# Designing a minibinder for a Streptomyces tetratricopeptide repeat protein

The target is a tetratricopeptide repeat-containing protein from Streptomyces atratus.

Target sequence: MLYRAGASLLNAHPHSASSTYWEHMVADCERLLGSEHPHTLTARASLAAFYRQAGRTNEAIEIEEPVLTEYERLLGNEHPDTHSARDVLSRWRSAGDGLGESPL

Starting binder: MTLLEEIDRAIERVKRRPSPRNAALLRRLELAKAGYREILAGPEEYSDDVKFHVPKAARQIIEEALR

Predicted complex (target, then binder):
Amino acid sequence: MLYRAGASLLNAHPHSASSTYWEHMVADCERLLGSEHPHTLTARASLAAFYRQAGRTNEAIEIEEPVLTEYERLLGNEHPDTHSARDVLSRWRSAGDGLGESPL
Amino acid sequence: MTLLEEIDRAIERVKRRPSPRNAALLRRLELAKAGYREILAGPEEYSDDVKFHVPKAARQIIEEALR
Repeated sequence: MLYRAGASLLNAHPHSASSTYWEHMVADCERLLGSEHPHTLTARASLAAFYRQAGRTNEAIEIEEPVLTEYERLLGNEHPDTHSARDVLSRWRSAGDGLGESPL
Repeated sequence: MTLLEEIDRAIERVKRRPSPRNAALLRRLELAKAGYREILAGPEEYSDDVKFHVPKAARQIIEEALR
């Protein structure tokens, strides 16, 4: 079994190769552009979506909450990116509770 | 032009003009390319959230590289 870079043995779990590339992308954006930069926020949103799809919903929410906060500050409540982040968080929080609708 | 073709053009552009900025952009473009190829070729269906956010992030890098 191969360990992915940066994972500990206790937390090793197969993830998509794309999420690994996006972990590196986020790290580069944070280092080069800062945590509040719009491109850093977009990279974080991408990574959170991979974590959610992998069943790592709590980690996805932890990543997306600061993204929403920064979109609200930088873009305002009516910006499409702010609406998207808010909707994403609402859906992920509800799915963790097992709300009873079939996905389409 | 496909997103992969756009990424490849941006990669070619930054390779032709070496600089610390373009070296950093090249690394980000290569990560985006590898990540997007996985979405297109992967054996599993990726969520609508992934399909929305990844191309958006990649195009931001492309725009910066072509500027």

Every structure and change in binding described here is a computer prediction, not a measurement.

## 1. E38→Y/E44→S/Y46→Q/V50→E

In the starting binder, the first parent, E38 of helix 2 rests on target A17 and S18. In the following loop, E44 grazes target Q53 and Y46 lies against target F50 and Q53. V50, in helix 3, meets target A49 and F50.

Computed binding goes down sharply, and the variant has no reliable placement. Putting charge against a nonpolar patch at position 50 may be costly, but the four mutations cannot be separated.

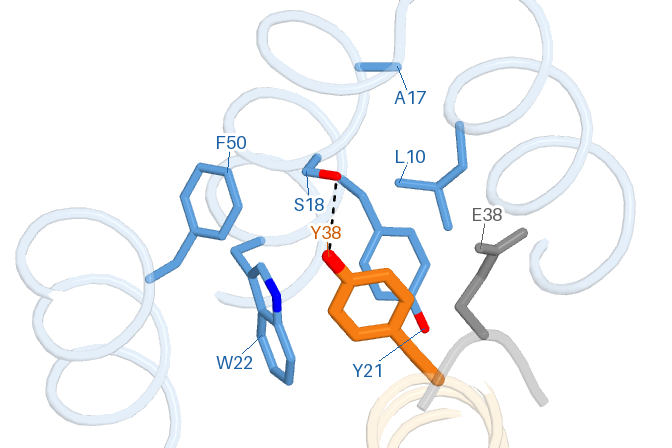
E38→Y near target A17, S18 and Y21, with the old side chain gray, the new one orange and target residues blue. Dashes in these pictures mark polar contacts in a single prediction; the text follows the consensus of the predictions, so the two can differ.

## 2. H53→F

The binder's H53, in helix 3, sits against target A45 and S46, with a backbone hydrogen bond to S46.

The calculation favors phenylalanine, and this variant becomes the parent. F53 keeps those contacts and also reaches target V88. Binder F52 settles on target S84, while binder R27 loses some packing on target D28. A larger, less polar ring probably suits the alanine and valine around it.

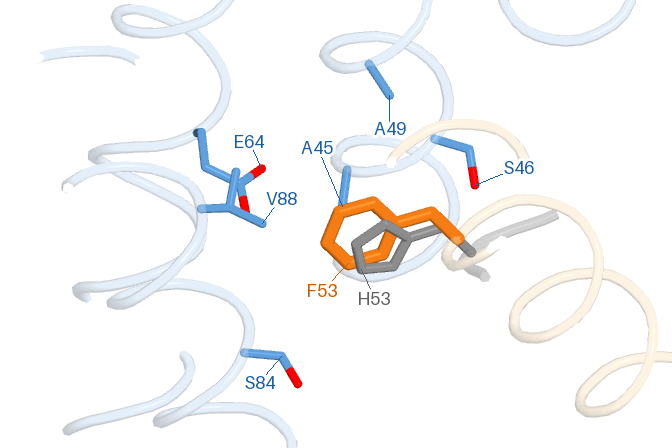
H53→F among target A45, S46 and V88.

## 3. A32→F/G35→L/F53→T/A57→R

In helix 2, A32 skims target M25 and G35 makes a backbone hydrogen bond to target S18. In helix 3, F53 covers target A45, S46 and V88, and A57 fits against target W22 and T42.

The variant is strongly disfavored by the calculation, and its position on the target is uncertain. Three small residues grow while a useful ring disappears, so crowding and lost packing could both contribute.

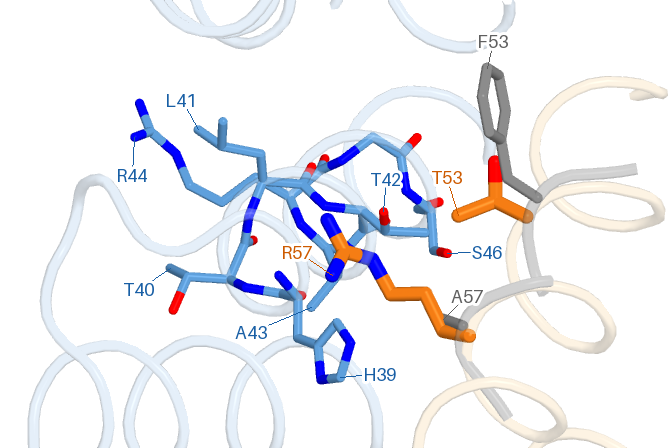
F53→T and A57→R laid onto the parent's pose, near target T42, A45 and S46.

## 4. D49→V

D49, early in the binder's helix 3, forms a salt bridge with target R91 and both touches and hydrogen-bonds to target W92.

With valine, computed binding goes down steeply and no dependable complex emerges. A branched, nonpolar side chain can make neither polar interaction and is probably a poor neighbor for these target groups.

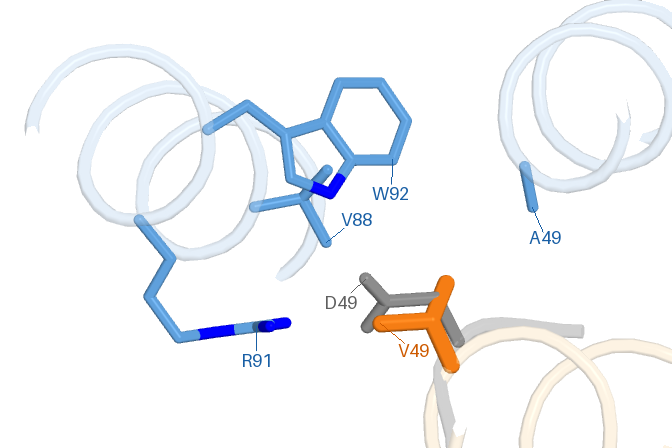
D49→V superimposed on the parent's pose, beside target R91 and W92.

## 5. A58→W

A58, in helix 3, makes only glancing contact with target W22.

The calculation heavily disfavors tryptophan here. W58 lies against target Y21 and W22 and hydrogen-bonds to Y21, but helix 2 rearranges its contacts. Binder R28 trades target M25 for L32, binder L31 leaves target H24 and gains a backbone hydrogen bond to Y21, and binder A34 loses Y21. The large ring seems to make room by disturbing its neighbors, so new contacts need not mean a better fit.

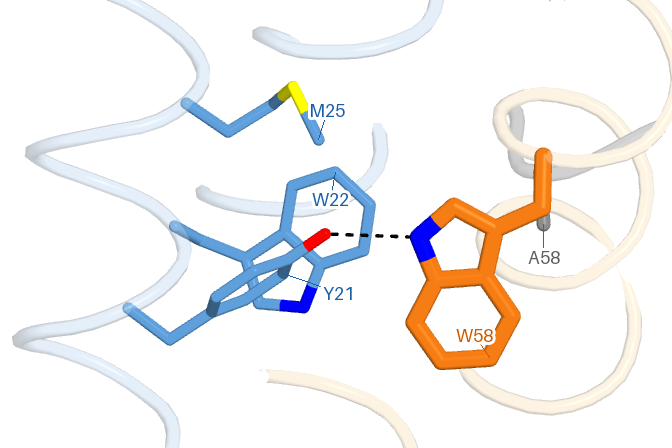
A58→W with target Y21, W22 and M25.

## 6. L31→K

The binder's L31, in helix 2, nestles against target Y21, H24 and M25.

Computed binding goes far down, leaving no trustworthy pose. Lysine would bring a charge into a largely nonpolar site, where shedding its surrounding water is probably expensive.

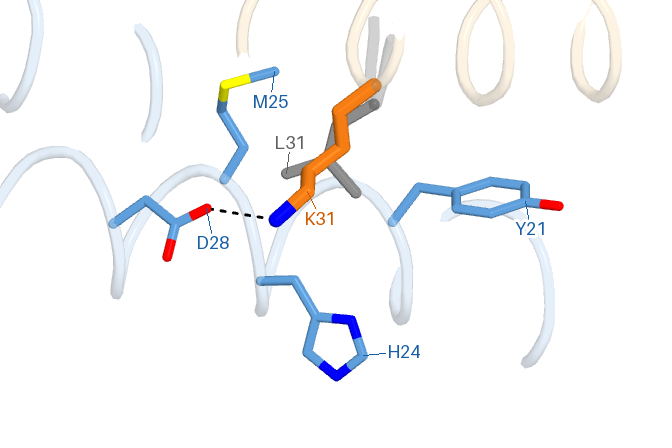
L31→K near target Y21, H24 and M25.

## 7. Q60→N

Q60, in helix 3, leans on target H39 and T42 and hydrogen-bonds to T42.

Shortening it leaves computed binding about the same, and the parent stays. N60 still touches H39 but no longer reaches T42, suggesting that this hydrogen bond is dispensable.

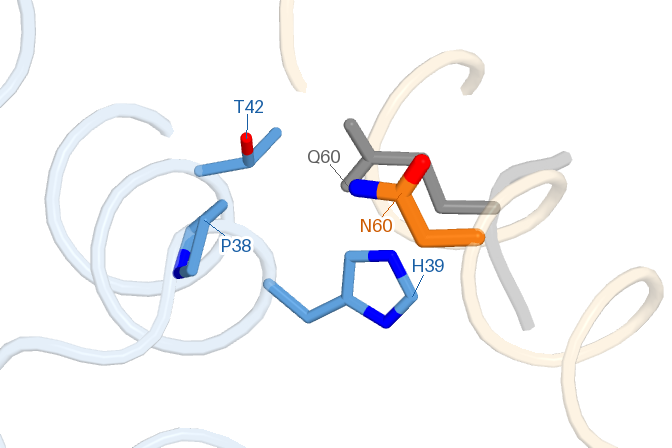
Q60→N beside target H39 and T42.

## 8. L31→F

This variant puts an aromatic ring in place of the leucine that meets target Y21, H24 and M25.

The calculation shows no real preference, so leucine remains. F31 touches the same residues, and binder R28 gains contact with target D28. Taken with the lysine result, this suggests that nonpolar character matters more here than exact shape.

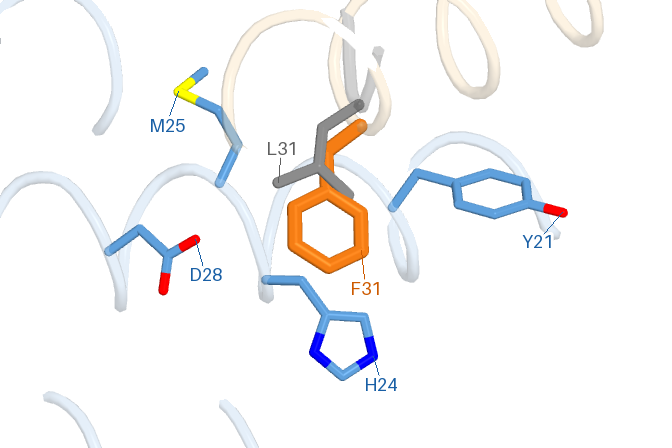
L31→F against target Y21, H24 and M25.

## 9. R27→H/S47→T/D49→E/I61→Y

Binder R27, in helix 2, pairs with target D28 but lies near the like charge of target R31. Loop residue S47 hydrogen-bonds to target Q53. In helix 3, D49 engages target R91 and W92, and I61 touches target M25.

Computed binding barely moves, and none of these mutations is kept. H27 hydrogen-bonds to D28, T47 retains a backbone bond to Q53, and E49 holds W92 but loses R91. Y61 spreads across target W22, M25 and H39, while binder E45, K56 and E64 lose contacts. Gains may offset losses, but neither salt bridge appears indispensable in this combination.

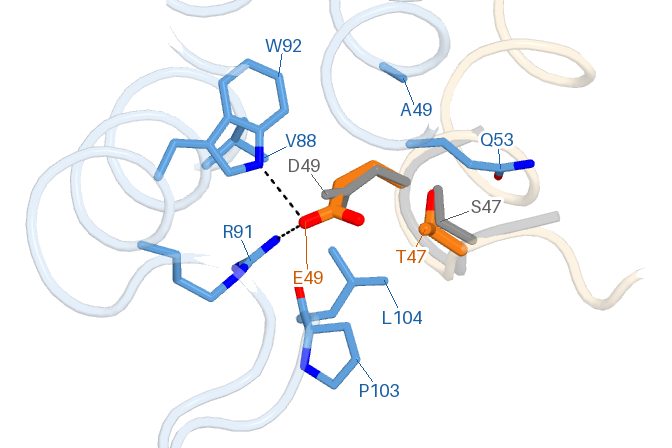
D49→E and S47→T with target Q53, R91 and W92.

## 10. E44→F/Q60→R

In the parent, loop residue E44 hydrogen-bonds to target Q53, while Q60 touches target H39 and bonds to target T42.

This pair is disfavored by the calculation. F44 merely rests on Q53. R60 gains a salt bridge with target D81 but loses the bond to T42, and binder E64 loses its bond to target H39. The lost hydrogen bonds may together outweigh the new charge pair, though either mutation could be responsible.

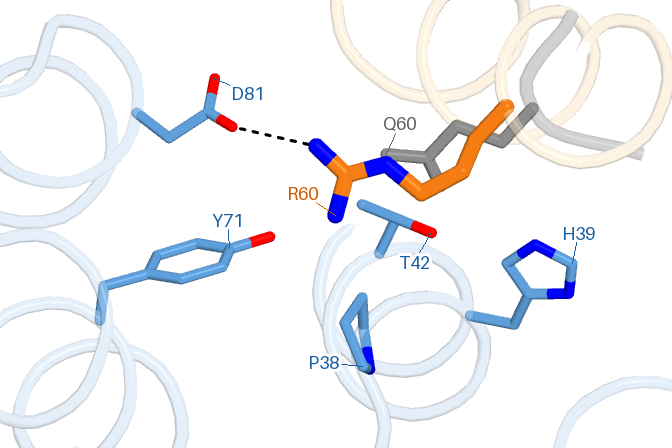
Q60→R near target H39, T42 and D81.

## 11. A24→G/Y36→E

Both positions lie in the binder's helix 2. A24 only brushes target L32, and Y36 has no consistent contact with the target.

Computed binding goes up markedly, making this the new parent. G24 still only brushes L32 and E36 makes no lasting contact, though binder R28 now lies against target D28. These contacts do not explain so large a gain. A subtle change in how the helix sits is possible, and neither mutation can be credited alone.

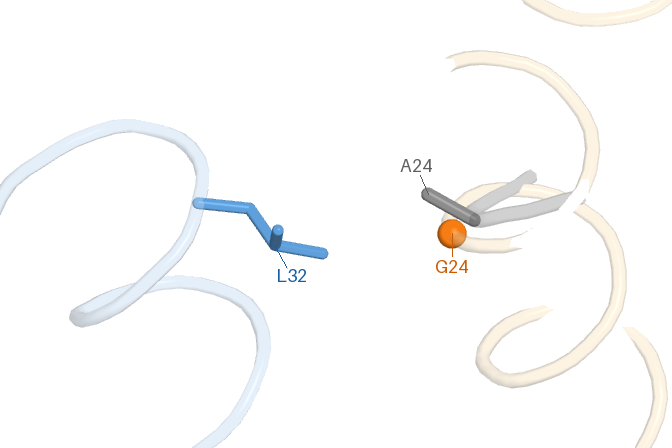
A24→G next to target L32.

## 12. Y46→F

The binder's loop residue Y46 rests on target F50 and Q53, and this mutation removes its hydroxyl.

Computed binding is essentially unchanged, and the parent is retained. F46 only grazes Q53, while binder R28 picks up target C29. The hydroxyl seems to contribute little.

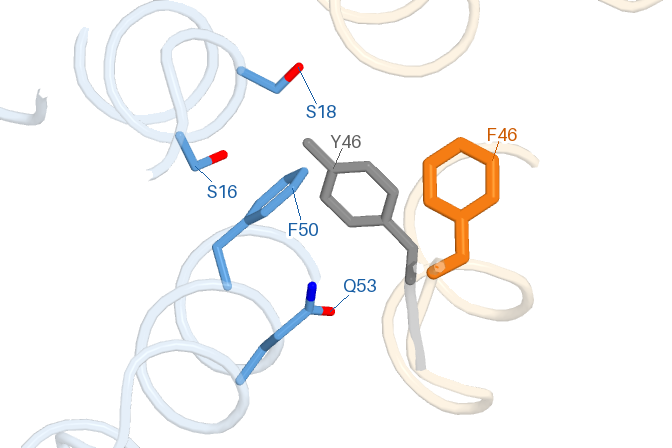
Y46→F near target F50 and Q53.

## 13. G35→I

G35 has no side chain, and its backbone links the binder's helix 2 to target S18 through a hydrogen bond.

Isoleucine is strongly disfavored by the calculation. It presses on target Y21 and W22, and the bond to S18 disappears. Its branched bulk probably prevents the helix from approaching as closely.

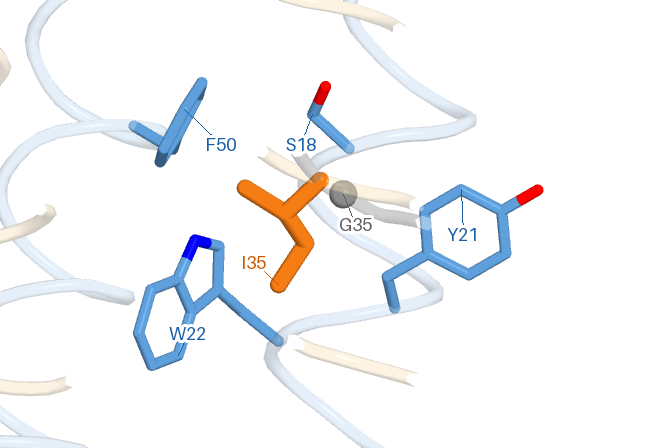
G35→I among target S18, Y21 and W22.

## 14. G35→S

The same glycine, bonded through its backbone to target S18, now receives a small polar side chain.

Computed binding holds level, so the parent keeps glycine. S35 loses the backbone bond but touches and hydrogen-bonds to target W22, and binder E38 gains hydrogen bonds to S18. Serine apparently fits where isoleucine is too large.

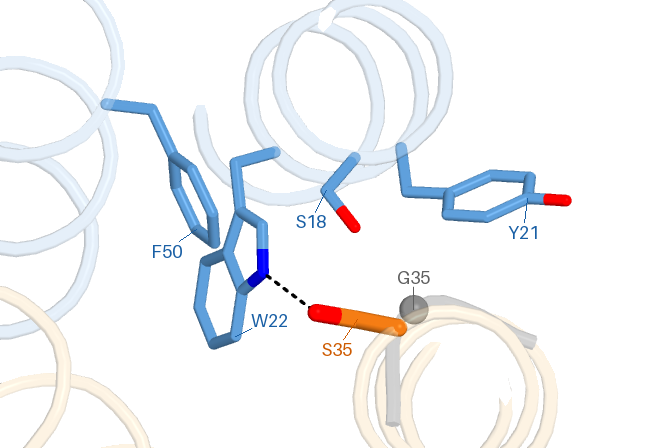
G35→S with target S18 and W22.

## 15. D49→S/V54→A

Two side chains in helix 3 shrink: D49, which engages target R91 and W92, and V54, which lies against target W22 and F50.

Computed binding goes down. S49 only skims target A49, V88 and W92, and A54 keeps W22 but loses F50. Binder G35 and F53 also lose their backbone hydrogen bonds, although binder K56 gains packing on target D81. Both truncations plausibly loosen the fit, in unknown proportions.

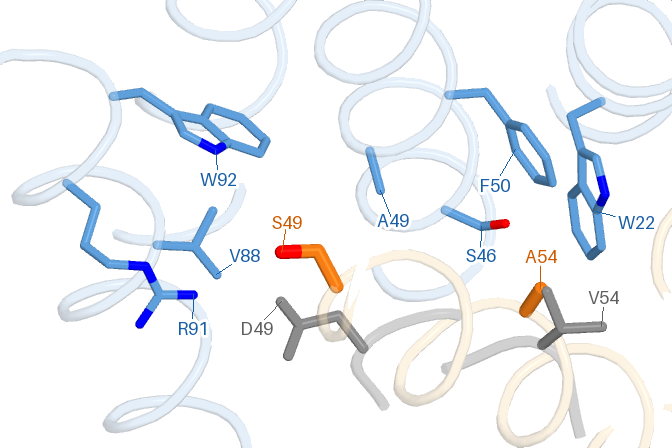
D49→S and V54→A near target W22, F50, R91 and W92.

## 16. E38→S/D49→F/F52→A/A58→F

In the parent, E38 of helix 2 touches target A17. In helix 3, D49 bonds to target R91 and W92, while F52 and A58 lightly contact target S84 and W22, respectively.

The calculation disfavors this variant by a wide margin and finds no convincing pose. A nonpolar residue at 49 and a large ring at 58 each echo an earlier loss, making them likely but unproven causes.

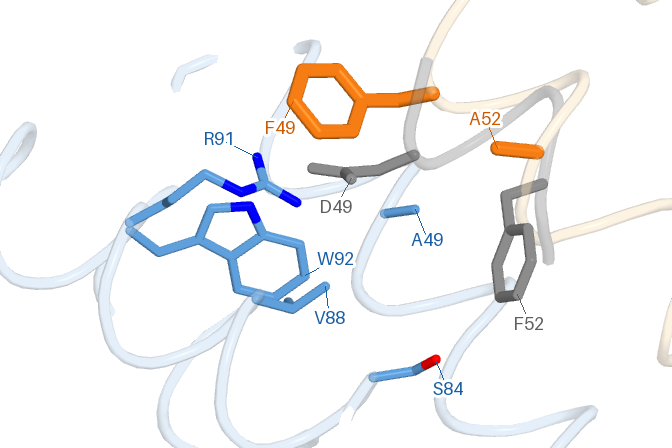
D49→F and F52→A overlaid on the parent's pose, near target S84, R91 and W92.

## 17. E30→Q/G35→S/G42→A/Y46→F

Neither E30 in helix 2 nor G42 in the loop has a stable target contact. G35 makes its backbone bond to target S18, and Y46 rests on target F50 and Q53.

Computed binding goes up, and all four mutations are kept. S35 hydrogen-bonds to both target S18 and W22, binder E38 bonds to S18, and F46 preserves the tyrosine's packing. Binder S47 loses one hydrogen bond to Q53, and Q30 and A42 make no lasting target contact. Since G35→S and Y46→F are each neutral alone, the gain may arise from their combination or from indirect effects of the other two.

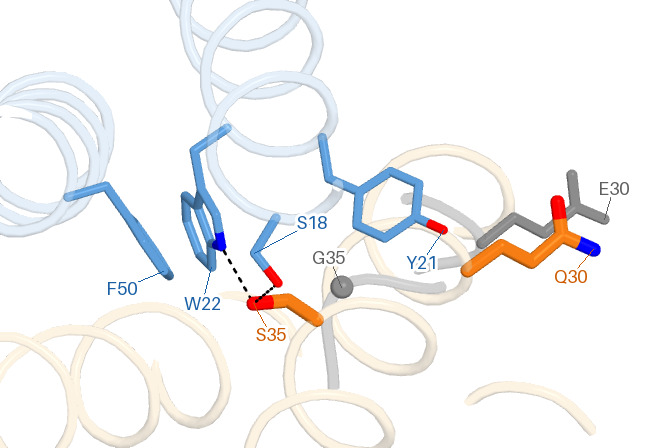
G35→S and E30→Q, with target S18, Y21 and W22 drawn.

## What the predictions favor

Variant 17 is the best design overall, with a confidently modelled interface and computed binding far above the start. It carries A24→G/E30→Q/G35→S/Y36→E/G42→A/Y46→F/H53→F.

Final binder: MTLLEEIDRAIERVKRRPSPRNAGLLRRLQLAKASEREILAAPEEFSDDVKFFVPKAARQIIEEALR

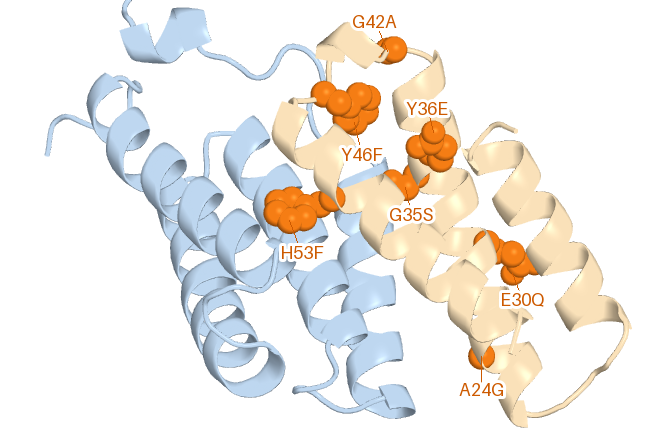
The final complex, with the target pale blue, the binder pale orange and side chains that differ from the start as orange spheres.

The predictions favor a nonpolar core presented by two binder helices. Position 31 takes leucine or phenylalanine against target Y21, H24 and M25, and phenylalanine at 53 covers target A45, S46 and V88. Binder V50, F46 and V54 meet target F50, while V54 and A57 meet target W22, although the valines and A57 are changed only alongside other mutations.

Near target Y21 and W22, small residues are preferred: glycine or serine at 35, and alanine at 58. At position 49, an acidic side chain that can hydrogen-bond to target W92 fares best. Position 60 accepts either amide, and the salt bridge from position 27 appears replaceable. Glycine at 24 with glutamate at 36 is strongly favored as a pair, for reasons the contacts leave open.

The predictions argue against lysine at 31, a nonpolar residue at 49, and bulk at 35 or 58, even when that bulk makes new contacts.